Designing a minibinder against ribosomal protein uL10

The target is bacterial large ribosomal subunit protein uL10.

Target sequence: MERSQKEALIQEYNEIFSSAVSGVLVEYQGTTVEELTKLRKDLNAQGSRFRVLKNSLAKRAAAGTPYEGLADYFVKTRAFVYSDTDAAAAPKVITKAVKDNEKLKLIAGGLVTGETGVMLDAAGVEALGNLPSRDELLAKLLFLLNAPITNFARVLNEIPASFVRVLQAVADSKE

Starting binder: QQLDFDFGVLSGGVEDLENELIFFFAMLYLLAREIERNKGVSEDEIERVVKEAQQYAKKLAQKYLNQ

Backbone model:
């Protein structure tokens, strides 16, 4: 690859990492062309895009962006699935796709607000992909406003018992 | 031991209220996992961070009402 082609690709990746509100890294080795074509269609229908990464160039491009925290994951066969507009779109499509295709693996991801990024491991991205509808999320938000601190765990789904026990102890000490 | 979570990062950087909601729940998920992993976190520190999250939830709900 010529130097000018490398620089153009770094610039394209940098623009993606600088503008995406959410992104998911996937491993796609062994996935057929037909499977990837269907995945691209499903993603495009939700306003997301699928971009294969050249790992060394992606590492350079991510530096100084909110996705810098993903750089250690740019190994093996990676693609970046992202949206500029909808934080939940890529996680939802990918979480569903990996259930249907064992060759497609969810690696990590990130959410970005302003200049700040929150990096997520595979379990965190999966949790985002399984978030309920907008109306149910709003109901959960309102529940947090009116609930004792101990009910906080119920909103987060599958919270460890140790966390619930600590919150209960805190509430009891406030009597 | 202190939890390094600041929900204030959401207040200035998100133009889309729907994305702000998703981001908030992602941060709650990470908070729950950190509390599970970090057995040394005091009950007082957990209470502090959870109350900060509840205060932010109130602000976020108010944004929906004012929209």

All structures and changes in binding described here are predicted by computation rather than measured.

Problem: What happens when the starting binder takes V14K, F23D and L30Y together?

Solution: The design suffers a large predicted loss and cannot be placed reliably on the target. Originally, V14 touches target T113, F23 covers target L111, V112 and T113, and L30 meets target V118 and L120. Bringing charges to this mostly nonpolar surface is probably costly, though no single substitution can be blamed.

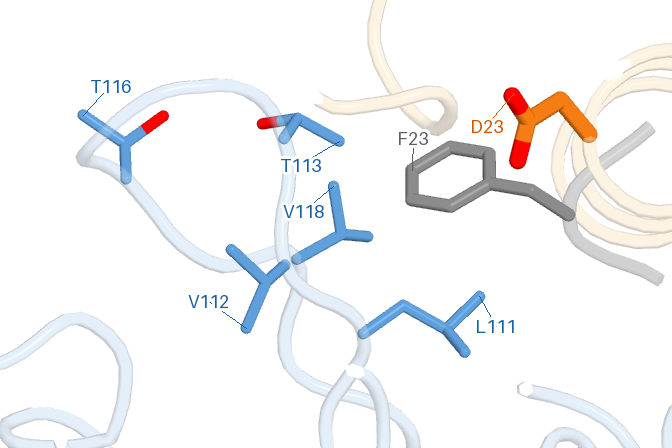
F23D is shown beside target L111, V112, T113 and V118, with the old side chain gray, the new one orange and target residues blue. Dashes in these pictures mark polar contacts in a single prediction; the description keeps to bonds found in a majority of the models.

Problem: How does the starting binder respond to Y64F, in its second helix?

Solution: Predicted affinity increases, and this design becomes the running best. Either ring rests against target L138, so shedding the hydroxyl may suit that greasy neighbor. Binder Q54 also gains a hydrogen bond to the backbone of target L144.

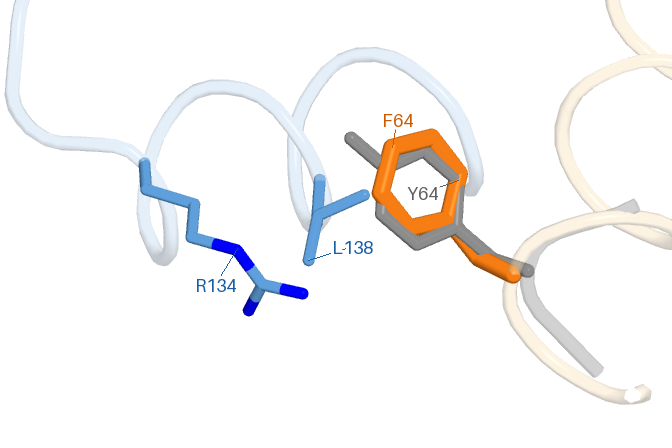
Y64F is shown with target R134 and L138.

Problem: What does reversing a charge in the first helix, with E36R, do?

Solution: The design scores below the running best. Arginine keeps glutamate's contact with target P160 and adds a hydrogen bond to the backbone of target E158. Binder V50 gains contacts, but I22, A32 and E43 lose touch with target L131, F163 and V170, respectively. Those losses may outweigh the additions.

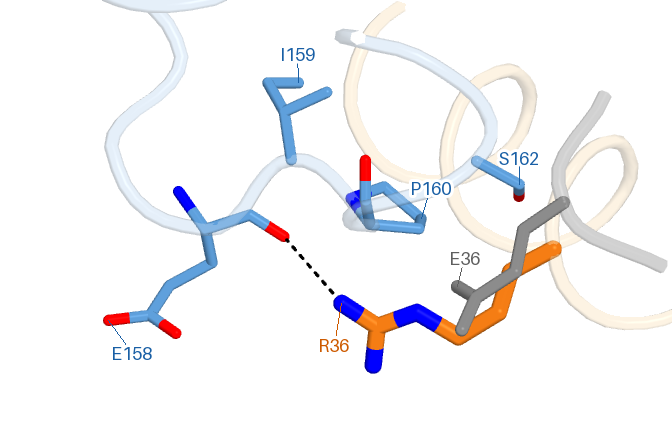
E36R is shown with target E158, P160 and S162.

Problem: How does L21M, in the first helix, compare with the running best?

Solution: Predicted affinity is essentially unchanged, so leucine stays. Methionine still reaches target L137 and L141 but gives up L138, and binder Q54 loses its hydrogen bond as A57 gains contact with target L144. This leucine-rich patch appears to accept either hydrophobic side chain.

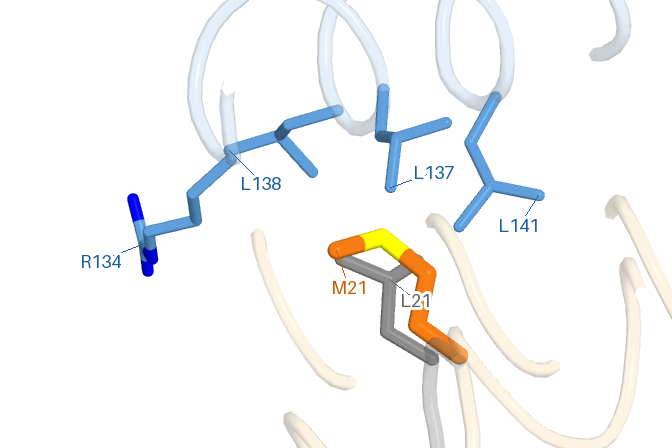
L21M is shown with target L137, L138 and L141.

Problem: What follows from A26M, midway along the first helix?

Solution: The modelled interface improves greatly, and the substitution joins Y64F in the running best. Alanine only grazes target L111 and L128, whereas methionine nestles among L111, L120, A127, L128 and L131. Its long, flexible, nonpolar side chain seems to fill a hydrophobic pocket that alanine leaves nearly empty.

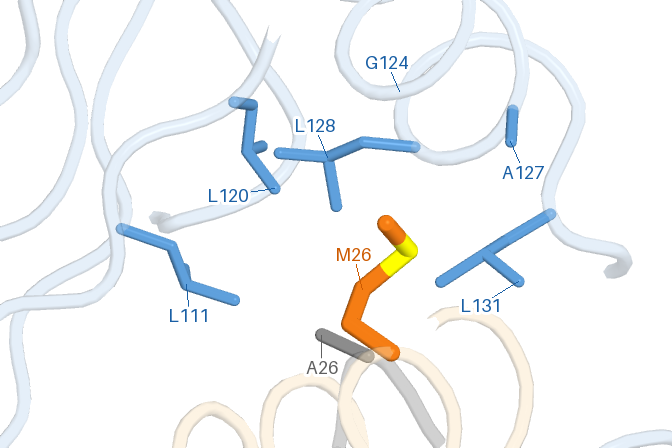
A26M is shown with target L111, L120, A127, L128 and L131.

Problem: What is the combined effect of R33Y, E36Y and E43M?

Solution: The design scores far below the running best. Binder R33's salt bridge to target D121 gives way to a glancing tyrosine contact. Binder E36's hydrogen bonds to target S162 disappear, although Y36 still lies against that serine, and M43 makes closer contact with target V170. The lost polar pairings are a plausible cause, but the individual effects cannot be separated.

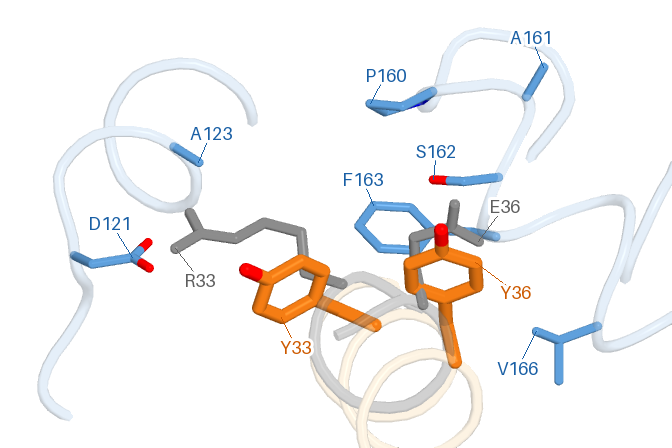
E36Y and R33Y are shown with target D121, P160 and S162.

Problem: How does the first helix take A32R?

Solution: The design scores level with the running best, and alanine stays. Alanine contacts target P160 and F163, while arginine stretches along L156, E158 and I159, forming a salt bridge and a backbone hydrogen bond with E158. Meanwhile, binder E36 loses a hydrogen bond to target S162, and binder I46 leaves target V166. The gains and losses seem to cancel.

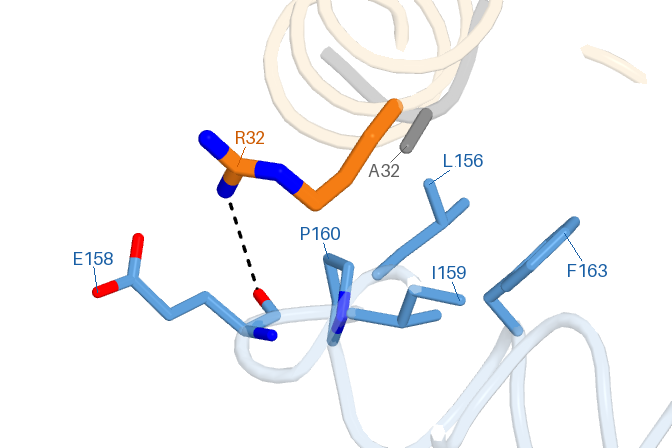
A32R is shown with target L156, E158, I159, P160 and F163.

Problem: What does I22F, one helical turn from binder M26, do?

Solution: Predicted affinity decreases sharply. Phenylalanine keeps isoleucine's contacts with target A87 and L131 and adds A88 and L128. However, binder M26 loses target A127 and L131, and binder Y29 loses target G124. The bulky ring probably crowds methionine's pocket, gaining contacts at its neighbors' expense.

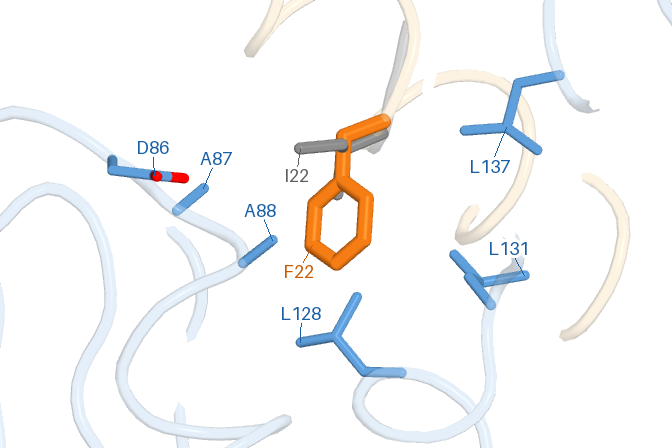
I22F is shown with target A87, A88, L128 and L131.

Problem: What happens with E47K, a charge reversal in the second helix?

Solution: The modelled interface holds steady, and the substitution is not carried forward. Lysine keeps the contact with target V170 but forfeits glutamate's salt bridge to target K174. That bridge apparently contributes little, perhaps because water competes for both charges.

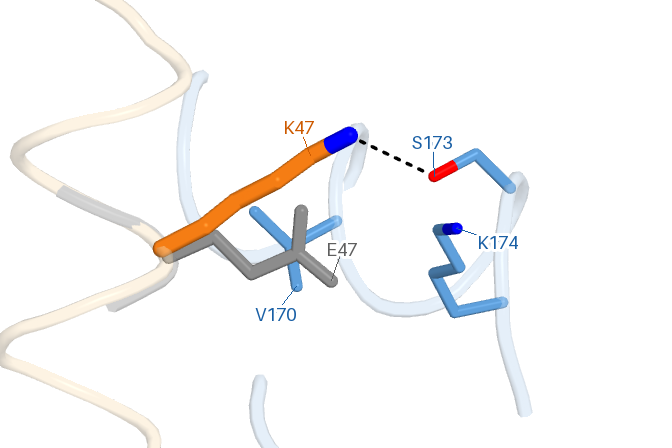
E47K is shown with target V170 and K174.

Problem: How does the running best fare with M26Q?

Solution: The result is a large predicted loss, with no dependable binding arrangement. Glutamine is about as long as methionine, but its amide would find few hydrogen-bond partners among target L111, L120, A127, L128 and L131. Taken with the alanine comparison, this suggests that the pocket needs both reach and nonpolar character.

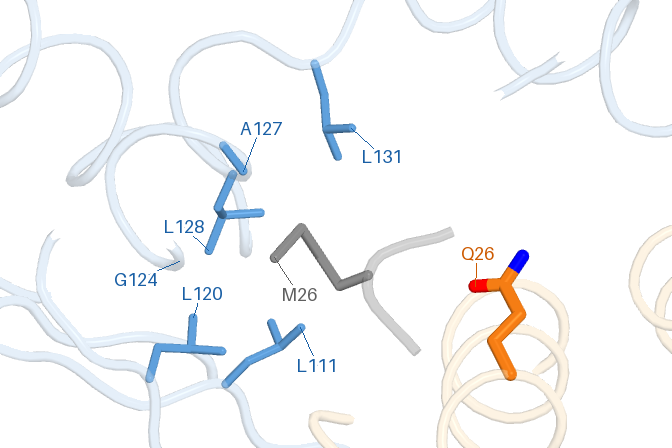
M26Q, laid onto the earlier design's pose, is shown with target L111, L120, A127, L128 and L131.

Problem: What comes of combining L21Q and L28Q in the first helix with A53I in the second?

Solution: The modelled interface deteriorates severely, leaving the binder's position uncertain. In the running best, L21 lies against target L137, L138 and L141, while L28 and A53 both meet target F152. Burying polar amides or crowding F152 with isoleucine could each be responsible.

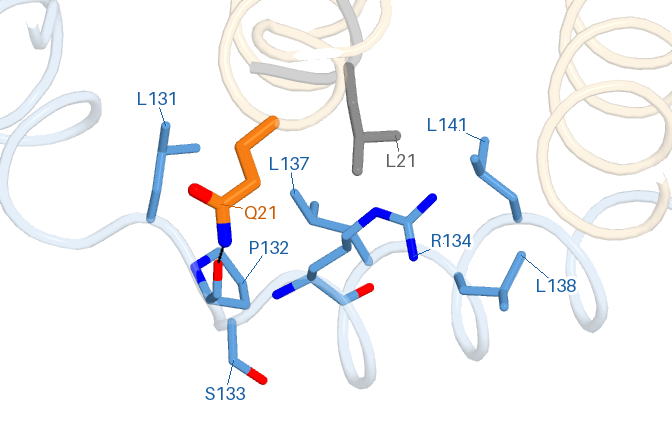
L21Q is shown with target L137, L138 and L141.

Problem: What do S11D in the opening loop, F23I in the first helix and K58A in the second do together?

Solution: They bring a predicted gain, and all three enter the running best. Position 11 has no lasting target contact either way. Where F23 spans target L111, V112, T113 and V118, isoleucine keeps only L111, and A58 merely brushes target L145, against which lysine rested. Binder V9 newly meets target T113, but the contacts do not clearly explain the gain or single out a substitution.

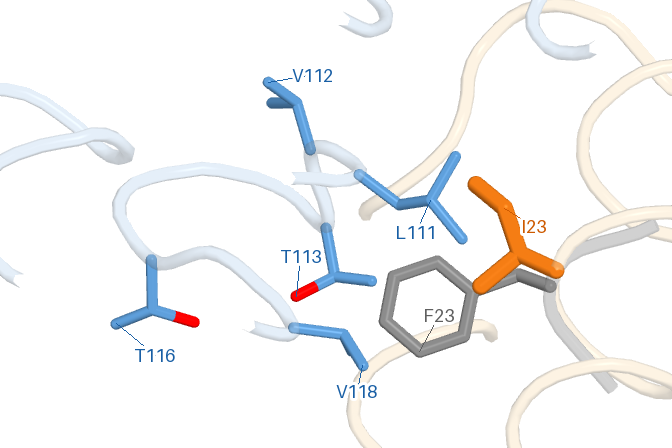
F23I is shown with target L111, V112, T113 and V118.

Problem: How does the first helix respond to E18I, I22T and L28M together?

Solution: Predicted affinity decreases steeply, and no trustworthy placement emerges. Isoleucine cannot reproduce binder E18's salt bridge to target R134. Threonine makes position 22, beside target A87, smaller and more polar, and methionine changes the shape that L28 presents to target F152 and L156. Any of these could contribute.

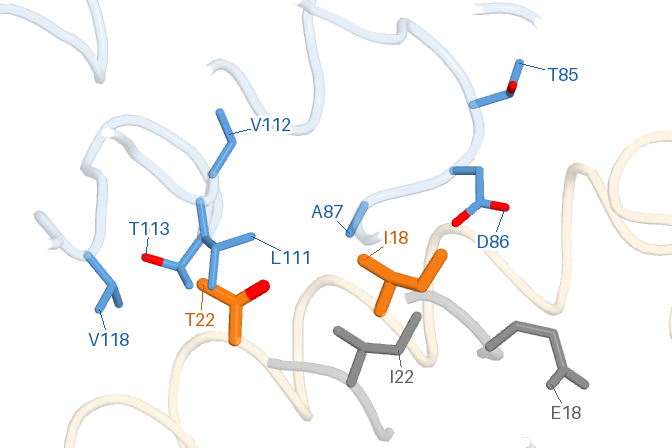
I22T and E18I, laid onto the earlier design's pose, are shown with target residues including T85, D86 and A87.

Problem: What is the effect of I35W, late in the first helix?

Solution: The design scores below the running best. Tryptophan retains isoleucine's contact with target F163 and adds V166, so the contacts alone do not account for the loss. The large ring may be awkward to accommodate.

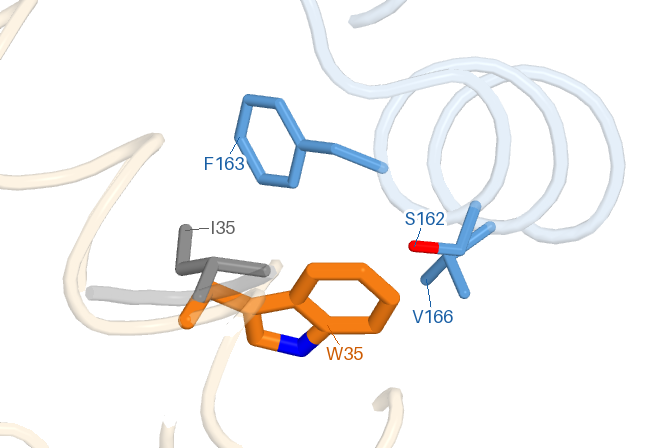
I35W is shown with target F163 and V166.

Problem: How do F25I, A32I and E43M perform together?

Solution: The modelled interface deteriorates, and the running best stands. Binder F25 spans target L137, K140, L141 and V155, but isoleucine reaches only L137. Binder I32 adds target F152 and L156, and M43 adds target A169, while E36 loses its hydrogen bond to target S162. Losing the ring's broad coverage may be the main cost, though it is not tested alone.

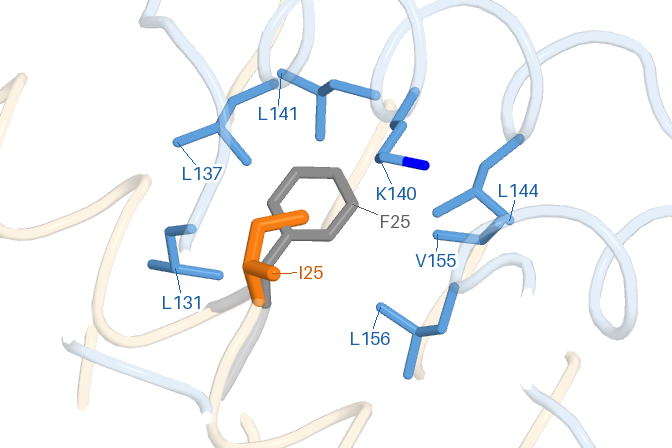
F25I is shown with target L137, K140, L141 and V155.

The best design overall carries S11D, F23I, A26M, K58A and Y64F. It scores far above the start and has a confidently predicted interface.

Final binder: QQLDFDFGVLDGGVEDLENELIIFFMMLYLLAREIERNKGVSEDEIERVVKEAQQYAAKLAQKFLNQ

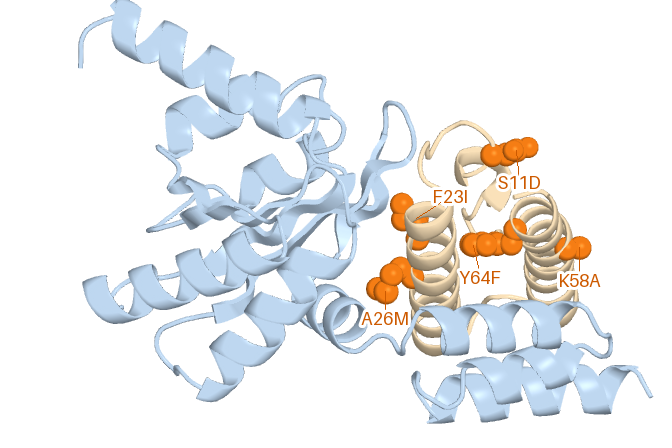
The final complex shows the target in pale blue, the binder in pale orange and side chains that differ from the start as orange spheres.

The predictions favor a largely hydrophobic face across both binder helices. The clearest preference is for methionine at position 26, in the pocket around target L111, L120 and L128, with isoleucine rather than phenylalanine beside it at 22. Position 21 takes leucine or methionine against target L137 and L141, phenylalanine beats tyrosine at 64, and isoleucine beats tryptophan at 35.

Combined substitutions suggest, less firmly, keeping binder F25 and L28 against the target's hydrophobic helices, along with the polar pairings of binder E18, R33 and E36 with target R134, D121 and S162. Position 32 tolerates arginine and 47 tolerates lysine, without predicted benefit. The predictions argue against polar groups in the hydrophobic core, arginine at 36, and bulk that adds contacts while displacing well-seated neighbors.